# Side-chain swaps in a minibinder against a Parvibaculum PAS domain-containing protein

This site on the PAS domain-containing protein from Parvibaculum sp. posed a mixed chemical problem: a binder had to cover hydrophobic side chains while accommodating the arginines and acidic residues around them.

Target sequence: MEPTDELIVEAKATKAQLVDLSELSDPVTQYMLRYWMDKKGDRRMPSPDDMNFADFARHSSRITLIGVEHDPQRFTVRLAGEEVIASLGFNPRGRDVLSFNEKLPGLGTLLQGFYAWLLSERRPAAVKGTQDMLDKSYKSYEAVYLPLSNDGERVDRFMDVTVTYLKTLNHRRQSAALRPIGPSVEN

Starting 65-residue minibinder: MMTMDEFAKRLQALIDADAPLSSAFRFLADFIRDNSGFTPDDKVILRFIRQFLADLARERRKRAQ

Folding the sequences together gives this model.
């Protein structure tokens, strides 16, 4: 079982797949990944304090900040950009990710497992995916998940950057080769 | 008139200088009060900044415990 195995979640016809970081194609996700790499330097991860909000605030509508607690393991939404809220359909600020099950059955459980996997990796991960809409359109999205650590060993935060595109049904055929099998990392 | 970029840099400088976060919140409030003509994108950024400062305040309290 390779870590790039497609993870598919059939929640509201949403599909997502882990991809190599080199497959990020949007200038915002690419900028944020490079920014993260610059801030970490020779360390494994930058600290949350290394992230200067003046450098990324212009992208804030696409950012979700996840707080990590250990023993017991919890993932809590600390900040969510307005485009993230719009895509999700509710404001997740202040919620732990398991509580998303109350809004979208199964999603919280999948996100809990996904963040637990990210926590163990202690390095960036990228996802591409689609979500069907009711009116012959669909969302295409890509995301990068950037871990942050106060002590260089345990992850304390994730800075998630998600970009979405509204597309027509005709474009879906061109992306069928990516046939995702995996959980949705966005609603 | 101060631009959004100039405001963000000066606010970050307050945070970097270890100024009290009450000063950062006041600077944000003053910027909003003293300026007009914010675009919808500007307003999104300002709300994010307010949330970011609130989260930073919570994190500093946790570390002090």
């Amino acid at each position: 079982m390779e870590p790039t195995d497609e993870l598919i979640v059939e929640a509201k016809a949403t599909k997502a797949q882990l991809v190599d970081l080199s497959e990020l194609s949007d200038p915002v996700t690419q900028y944020m990944l490079r920014y993260w790499m610059d801030k970490k330097g020779d360390r494994r991860m930058p600290s949350p304090d290394d992230m200067n909000f003046a450098d990324f605030a212009r992208h804030s509508s696409r950012i979700t900040l996840i707080g990590v607690e250990h023993d017991p393991q919890r993932f809590t939404v600390r900040l969510a950009g307005e485009e993230v809220i719009a895509s999700l359909g509710f404001n997740p600020r202040g919620r732990d990710v398991l509580s998303f099950n109350e809004k979208l059955p199964g999603l919280g459980t999948l996100l809990q497992g996904f963040y637990a996997w990210l926590l163990s990796e202690r390095r960036p991960a990228a996802v591409k995916g689609t979500q069907d809409m009711l009116d012959k359109s669909y969302k295409s999205y890509e995301a990068v998940y950037l871990p942050l650590s106060n002590d260089g060993e345990r992850v304390d935060r994730f800075m998630d950057v998600t970009v979405t595109y509204l597309k027509t049904l005709n474009h879906r055929r061109q992306s069928a080769a990516l046939r995702p099998i995996g959980p949705s990392v966005e609603n | 008139m101060m631009t959004m970029d100039e405001f963000a840099k000066r606010l970050q400088a307050l945070i970097d200088a270890d100024a009290p976060l009450s000063s950062a919140f006041r600077f944000l409030a003053d910027f909003i009060r003293d300026n007009s003509g914010f675009t919808p994108d500007d307003k999104v950024i300002l709300r994010f900044i307010r949330q970011f400062l609130a989260d930073l305040a919570r994190e500093r309290r946790k570390r002090a415990q």

The binder's first helix lay against target Phe53 and Ala54, while its third ran past target Glu82, Leu79 and Arg78. Every structure and binding outcome here was computed, and nothing was measured. Each candidate was built on the running best, initially the starting design.

## Proline in place of Arg58

According to the prediction, the candidate with proline in place of Arg58 bound worse than the running best. The arginine had sat near the like charges of target Arg78 and Arg93, but the proline variant could not be placed reliably. Proline lacks a backbone NH and probably disturbed the third helix.

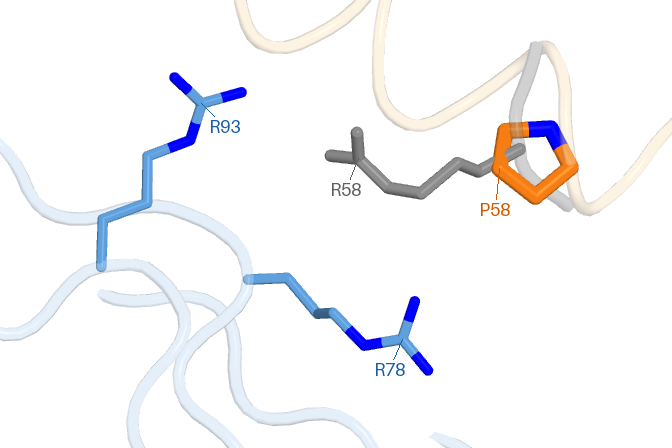
Proline (orange) in place of Arg58 (gray), overlaid on the earlier pose, with target Arg78 and Arg93 in blue. Here and below, any dashes link polar atoms that lie close in one sampled model; the text follows the consensus of the predictions, so the two can differ.

## Tyrosine in place of Phe52

Given tyrosine in place of Phe52, the binder was expected to bind far better, and it became the running best. This third-helix ring had touched target Phe53 and Leu79, and tyrosine kept only the Phe53 contact. A hydroxyl can suit a partly exposed ring, but the contacts did not explain so large a gain.

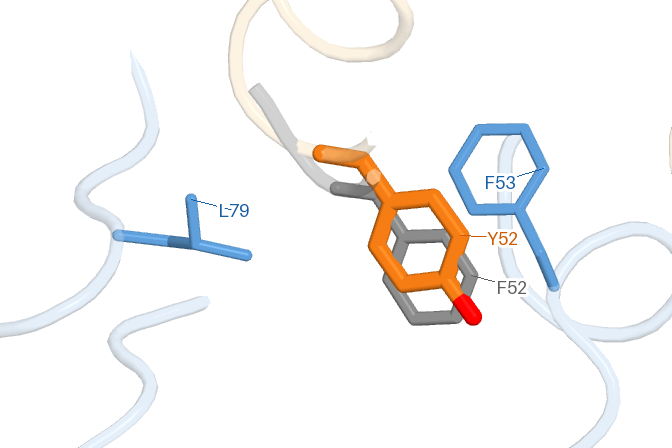
Tyrosine in place of Phe52, with target Phe53 and Leu79.

## Threonine in place of Gln12

Against the running best, threonine in place of Gln12 came out worse in the modelling. From the first helix, glutamine had touched target Asn52 and Ala54 and hydrogen-bonded to the Phe53 backbone. Threonine only grazed Phe53 and Ala54, apparently too short to make that bond.

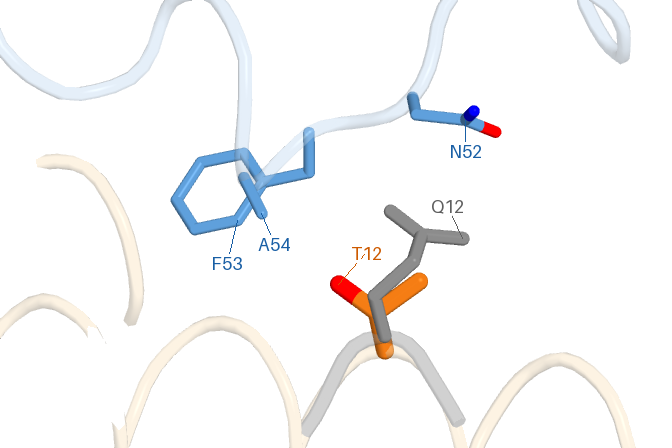
Threonine in place of Gln12, with target Asn52, Phe53 and Ala54.

## Glutamine in place of Phe48

The predicted effect of glutamine in place of Phe48 was strongly detrimental. The third-helix ring had rested against target Ser60 and Leu79, whereas the variant's placement was uncertain. An amide may have been costly to bury there.

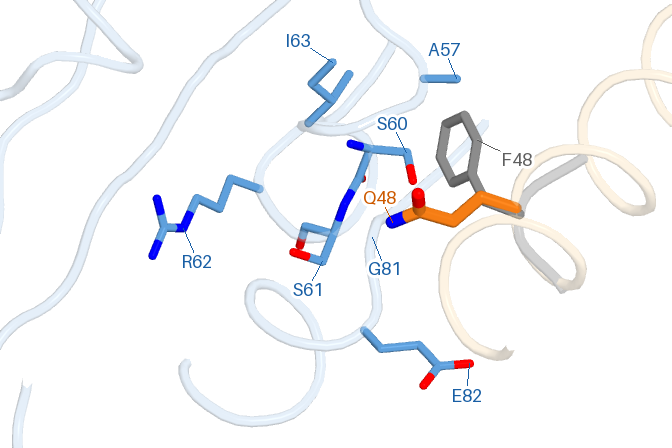
Glutamine in place of Phe48, overlaid on the earlier pose, with target residues including Ser60, Ile63 and Gly81.

## Serine in place of Val44

The prediction had serine in place of Val44 binding better, and this swap was carried forward. Valine, on the third helix, had leaned against target Glu82, and serine hydrogen-bonded to it, plausibly a better match for a carboxylate. Binder Phe48 also gained contact with target Ala80, and binder Tyr52 with target Leu79.

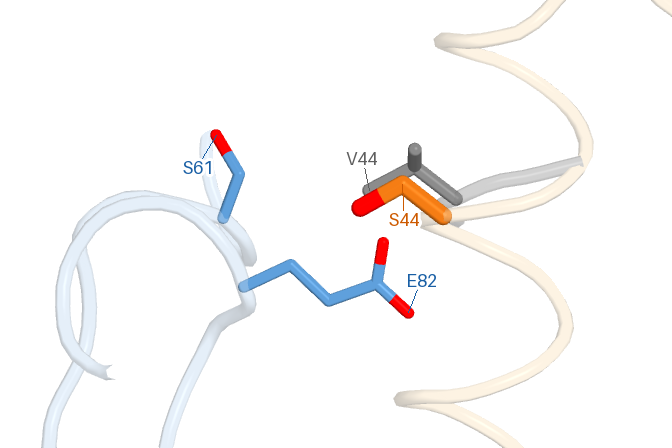
Serine in place of Val44, with target Ser61 and Glu82.

## Glutamate in place of Asp30

With glutamate in place of Asp30, the binder was expected to bind about as well as before. Neither acid made lasting contact with the target from this second-helix position, and aspartate stayed.

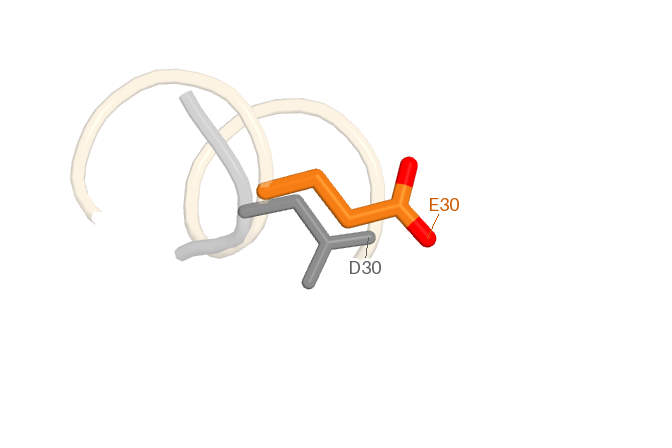
Glutamate in place of Asp30, with no target residue near enough to draw.

## Tyrosine in place of Arg58

Tyrosine in place of Arg58 ranked below the running best in predicted binding. It removed a positive charge near target Arg93 and lay against target Arg78. Among several shifts elsewhere, binder Asp55 gained a salt bridge to target Arg157, while binder Ile15 and Glu59 lost their packing against target Phe53 and Arg78, respectively. Those losses may have outweighed the gains.

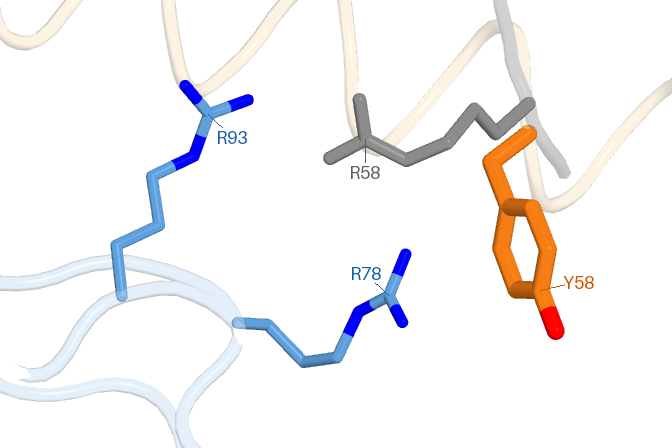
Tyrosine in place of Arg58, with target Arg78 and Arg93.

## Lysine in place of Ser44

The computed effect of lysine in place of Ser44 was neutral, so serine stayed. Lysine gave up the hydrogen bond to target Glu82 but lay along that residue and formed a salt bridge with target Glu83. Either polar side chain seemed to suit this acidic edge.

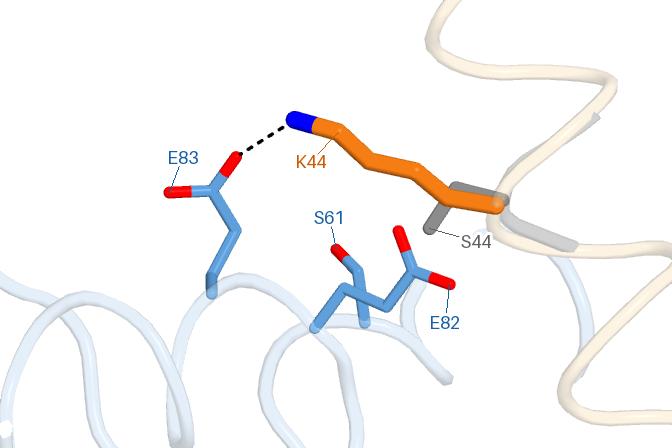
Lysine in place of Ser44, with target Ser61, Glu82 and Glu83.

## Arginine in place of Glu59

According to the prediction, arginine in place of Glu59 weakened binding. The third-helix glutamate had formed salt bridges with target Arg78 and Arg157. Arginine reached target Pro48 and paired with Asp49, but brought positive charge beside Arg157, and binder Asp55 lost its bridge to target Arg78. This basic patch appeared to prefer an acid.

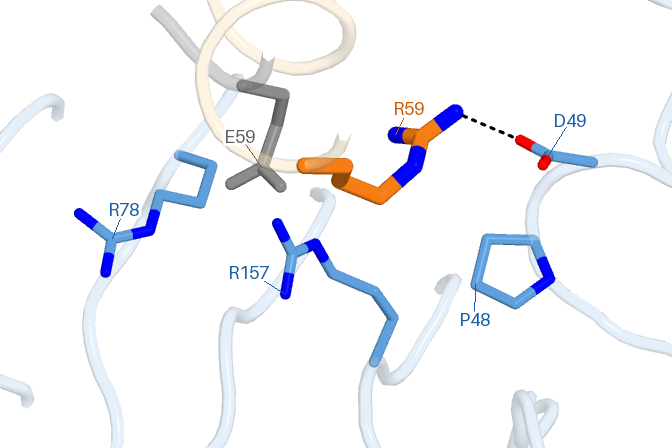
Arginine in place of Glu59, with target Pro48, Asp49, Arg78 and Arg157.

## Aspartate in place of Phe48

Given aspartate in place of Phe48, the binder was expected to bind far worse. The ring had covered target Ser60, Leu79, Ala80 and Gly81. Aspartate kept only Ser60 and Gly81 and sat near target Glu82, probably paying for both lost hydration and charge repulsion. Binder Ile15, Ile45 and Tyr52 also lost hydrophobic contacts.

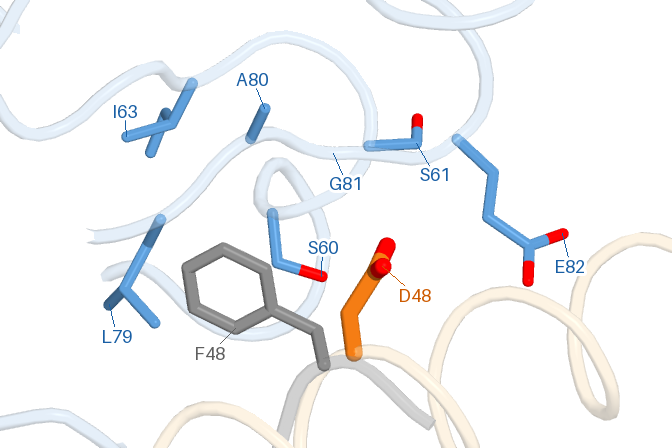
Aspartate in place of Phe48, with target residues including Ser60, Leu79, Gly81 and Glu82.

## Histidine in place of Phe48

Against the running best, histidine in place of Phe48 came out far worse in the modelling. It hydrogen-bonded to target Ser60 and the Glu82 backbone but lost phenylalanine's contacts with target Leu79 and Ala80. The new bonds apparently did not repay the cost of burying a polar ring.

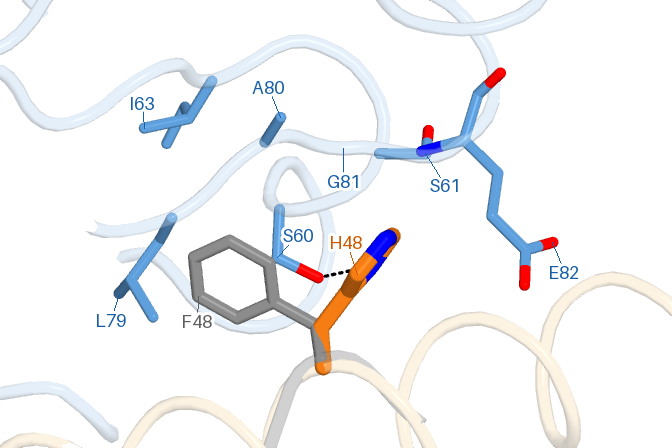
Histidine in place of Phe48, with target residues including Ser60, Leu79, Ala80 and Glu82.

## Alanine in place of Ile49

The predicted effect of alanine in place of Ile49 was favorable, making this candidate the running best. Both residues touched target Phe53 from the third helix. With alanine, binder Phe48 also reached target Phe53 and Ile63, and binder Lys9 met target Ala54. Less bulk may have let the helices settle better, although binder Gln12 and Ile15 lost packing against target Phe53, and binder Ser44 lost its hydrogen bond.

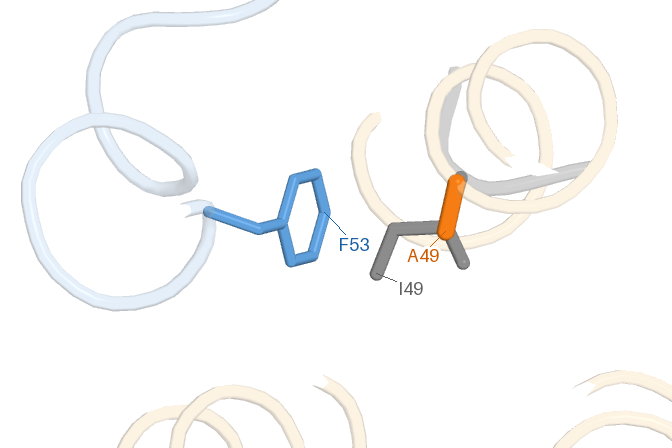
Alanine in place of Ile49, with target Phe53.

## Leucine in place of Lys9

The prediction put leucine in place of Lys9 about level with the running best, so lysine stayed. Both touched target Ala54 from the first helix, suggesting that lysine's hydrocarbon stem served as well as leucine.

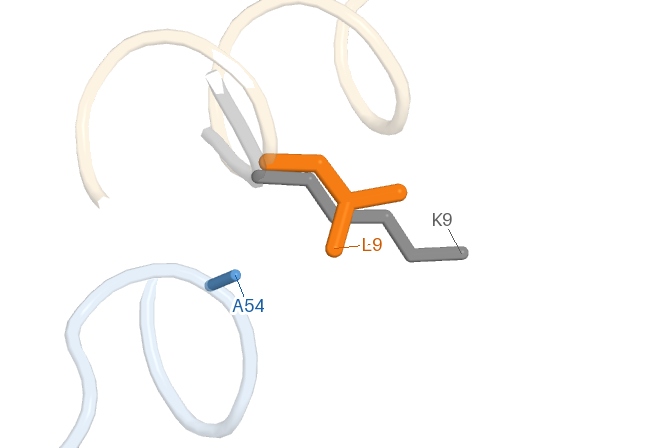
Leucine in place of Lys9, with target Ala54.

## Tryptophan in place of Gln51

With tryptophan in place of Gln51, binding was expected to remain much the same, and the swap was left behind. Both third-helix side chains lay against target Arg93, and the large ring found no additional partner.

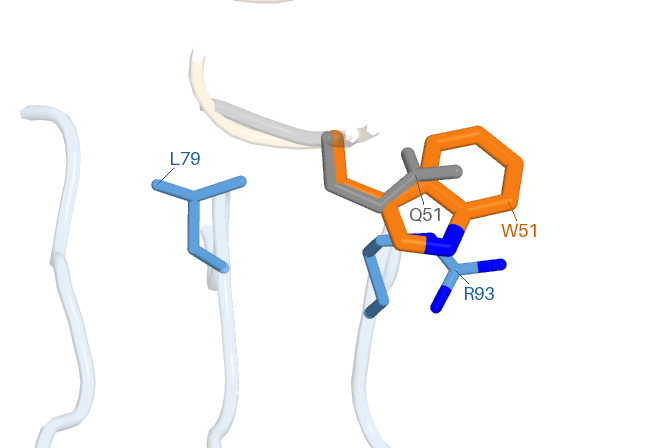
Tryptophan in place of Gln51, with target Leu79 and Arg93.

## Alanine in place of Phe48

Alanine in place of Phe48 roughly tied the running best in predicted binding, and phenylalanine stayed. The ring had contacted target Phe53, Ser60, Ile63 and Leu79 through Gly81, whereas alanine only brushed Phe53, Ser60 and Leu79. Neighbors may have compensated, as binder Ser44, Ile45 and Gln51 gained contacts with target Glu82, Phe53 and Leu79, respectively, though binder Glu59 lost target Arg78. Polarity thus looked more costly here than lost bulk, with the caveat that the polar swaps were made before binder Ile49 became alanine.

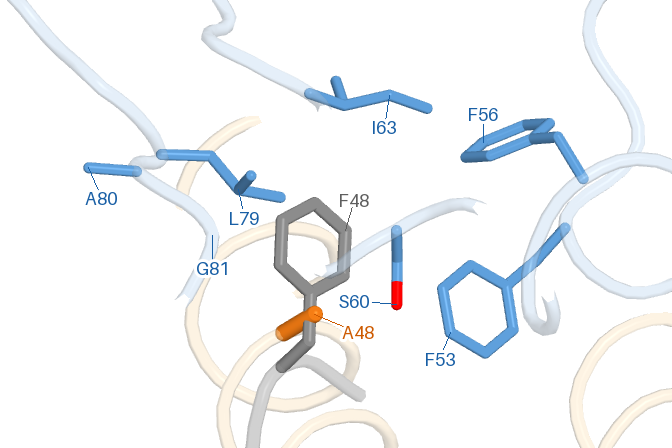
Alanine in place of Phe48, with target residues including Phe53, Ser60, Ile63 and Leu79.

## Tryptophan in place of Ala49

The computed effect of tryptophan in place of Ala49 was detrimental. It extended beyond target Phe53 to Ala54 and Ala57, but binder Ala8 and Leu11 lost target Phe53, and binder Lys9 lost target Ala54. The indole probably crowded part of the first helix away.

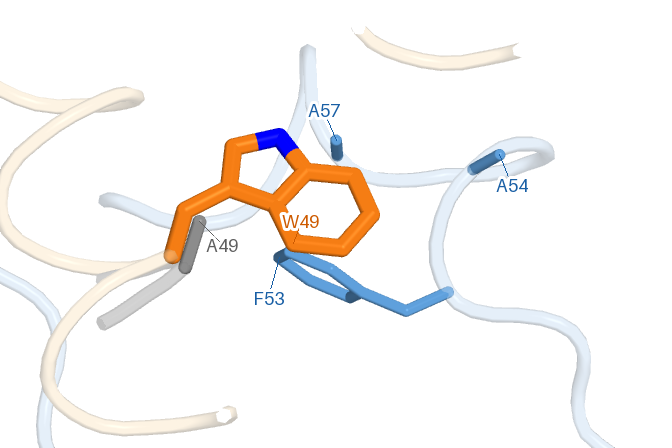
Tryptophan in place of Ala49, with target Phe53, Ala54 and Ala57.

## Lysine in place of Arg47

According to the prediction, lysine in place of Arg47 made little difference, and arginine stayed. Lysine still touched target Glu82 from the third helix but lacked arginine's salt bridge, suggesting that this pairing contributed little.

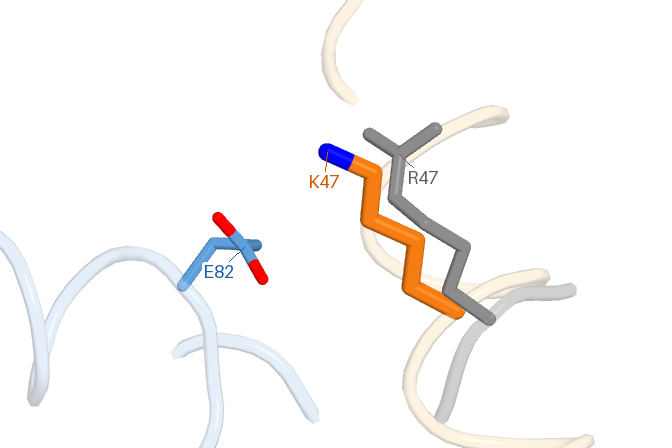
Lysine in place of Arg47, with target Glu82.

## What the predictions favored

The overall best carried serine in place of Val44, alanine in place of Ile49 and tyrosine in place of Phe52, and was predicted to bind far better than the start.

Final sequence: MMTMDEFAKRLQALIDADAPLSSAFRFLADFIRDNSGFTPDDKSILRFARQYLADLARERRKRAQ

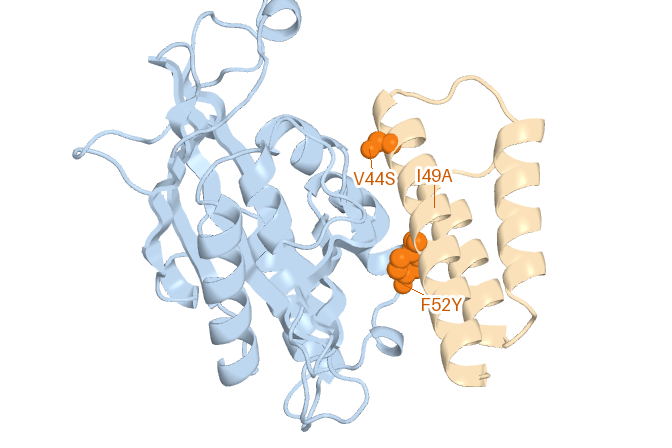
The final complex, with the target pale blue, the binder pale orange and side chains that differ from the start as orange spheres.

The modelled interface centered on target Phe53 and Leu79. Around them, the predictions favored a binder with tyrosine at 52, a small residue at 49 and a nonpolar one at 48, where phenylalanine and alanine both served. Binder Ala8 and Leu11 covered target Phe53 from the first helix, and binder Gln12 reached its backbone. At the edges, the predictions favored serine or lysine at binder position 44, beside the target's acids, and glutamate at 59, which joined binder Asp55 in facing the target's arginines.

The binder swaps to avoid, by these predictions, were polar or charged residues at 48, bulk at 49, the shorter threonine at 12, charge reversal at 59, and proline or tyrosine at 58.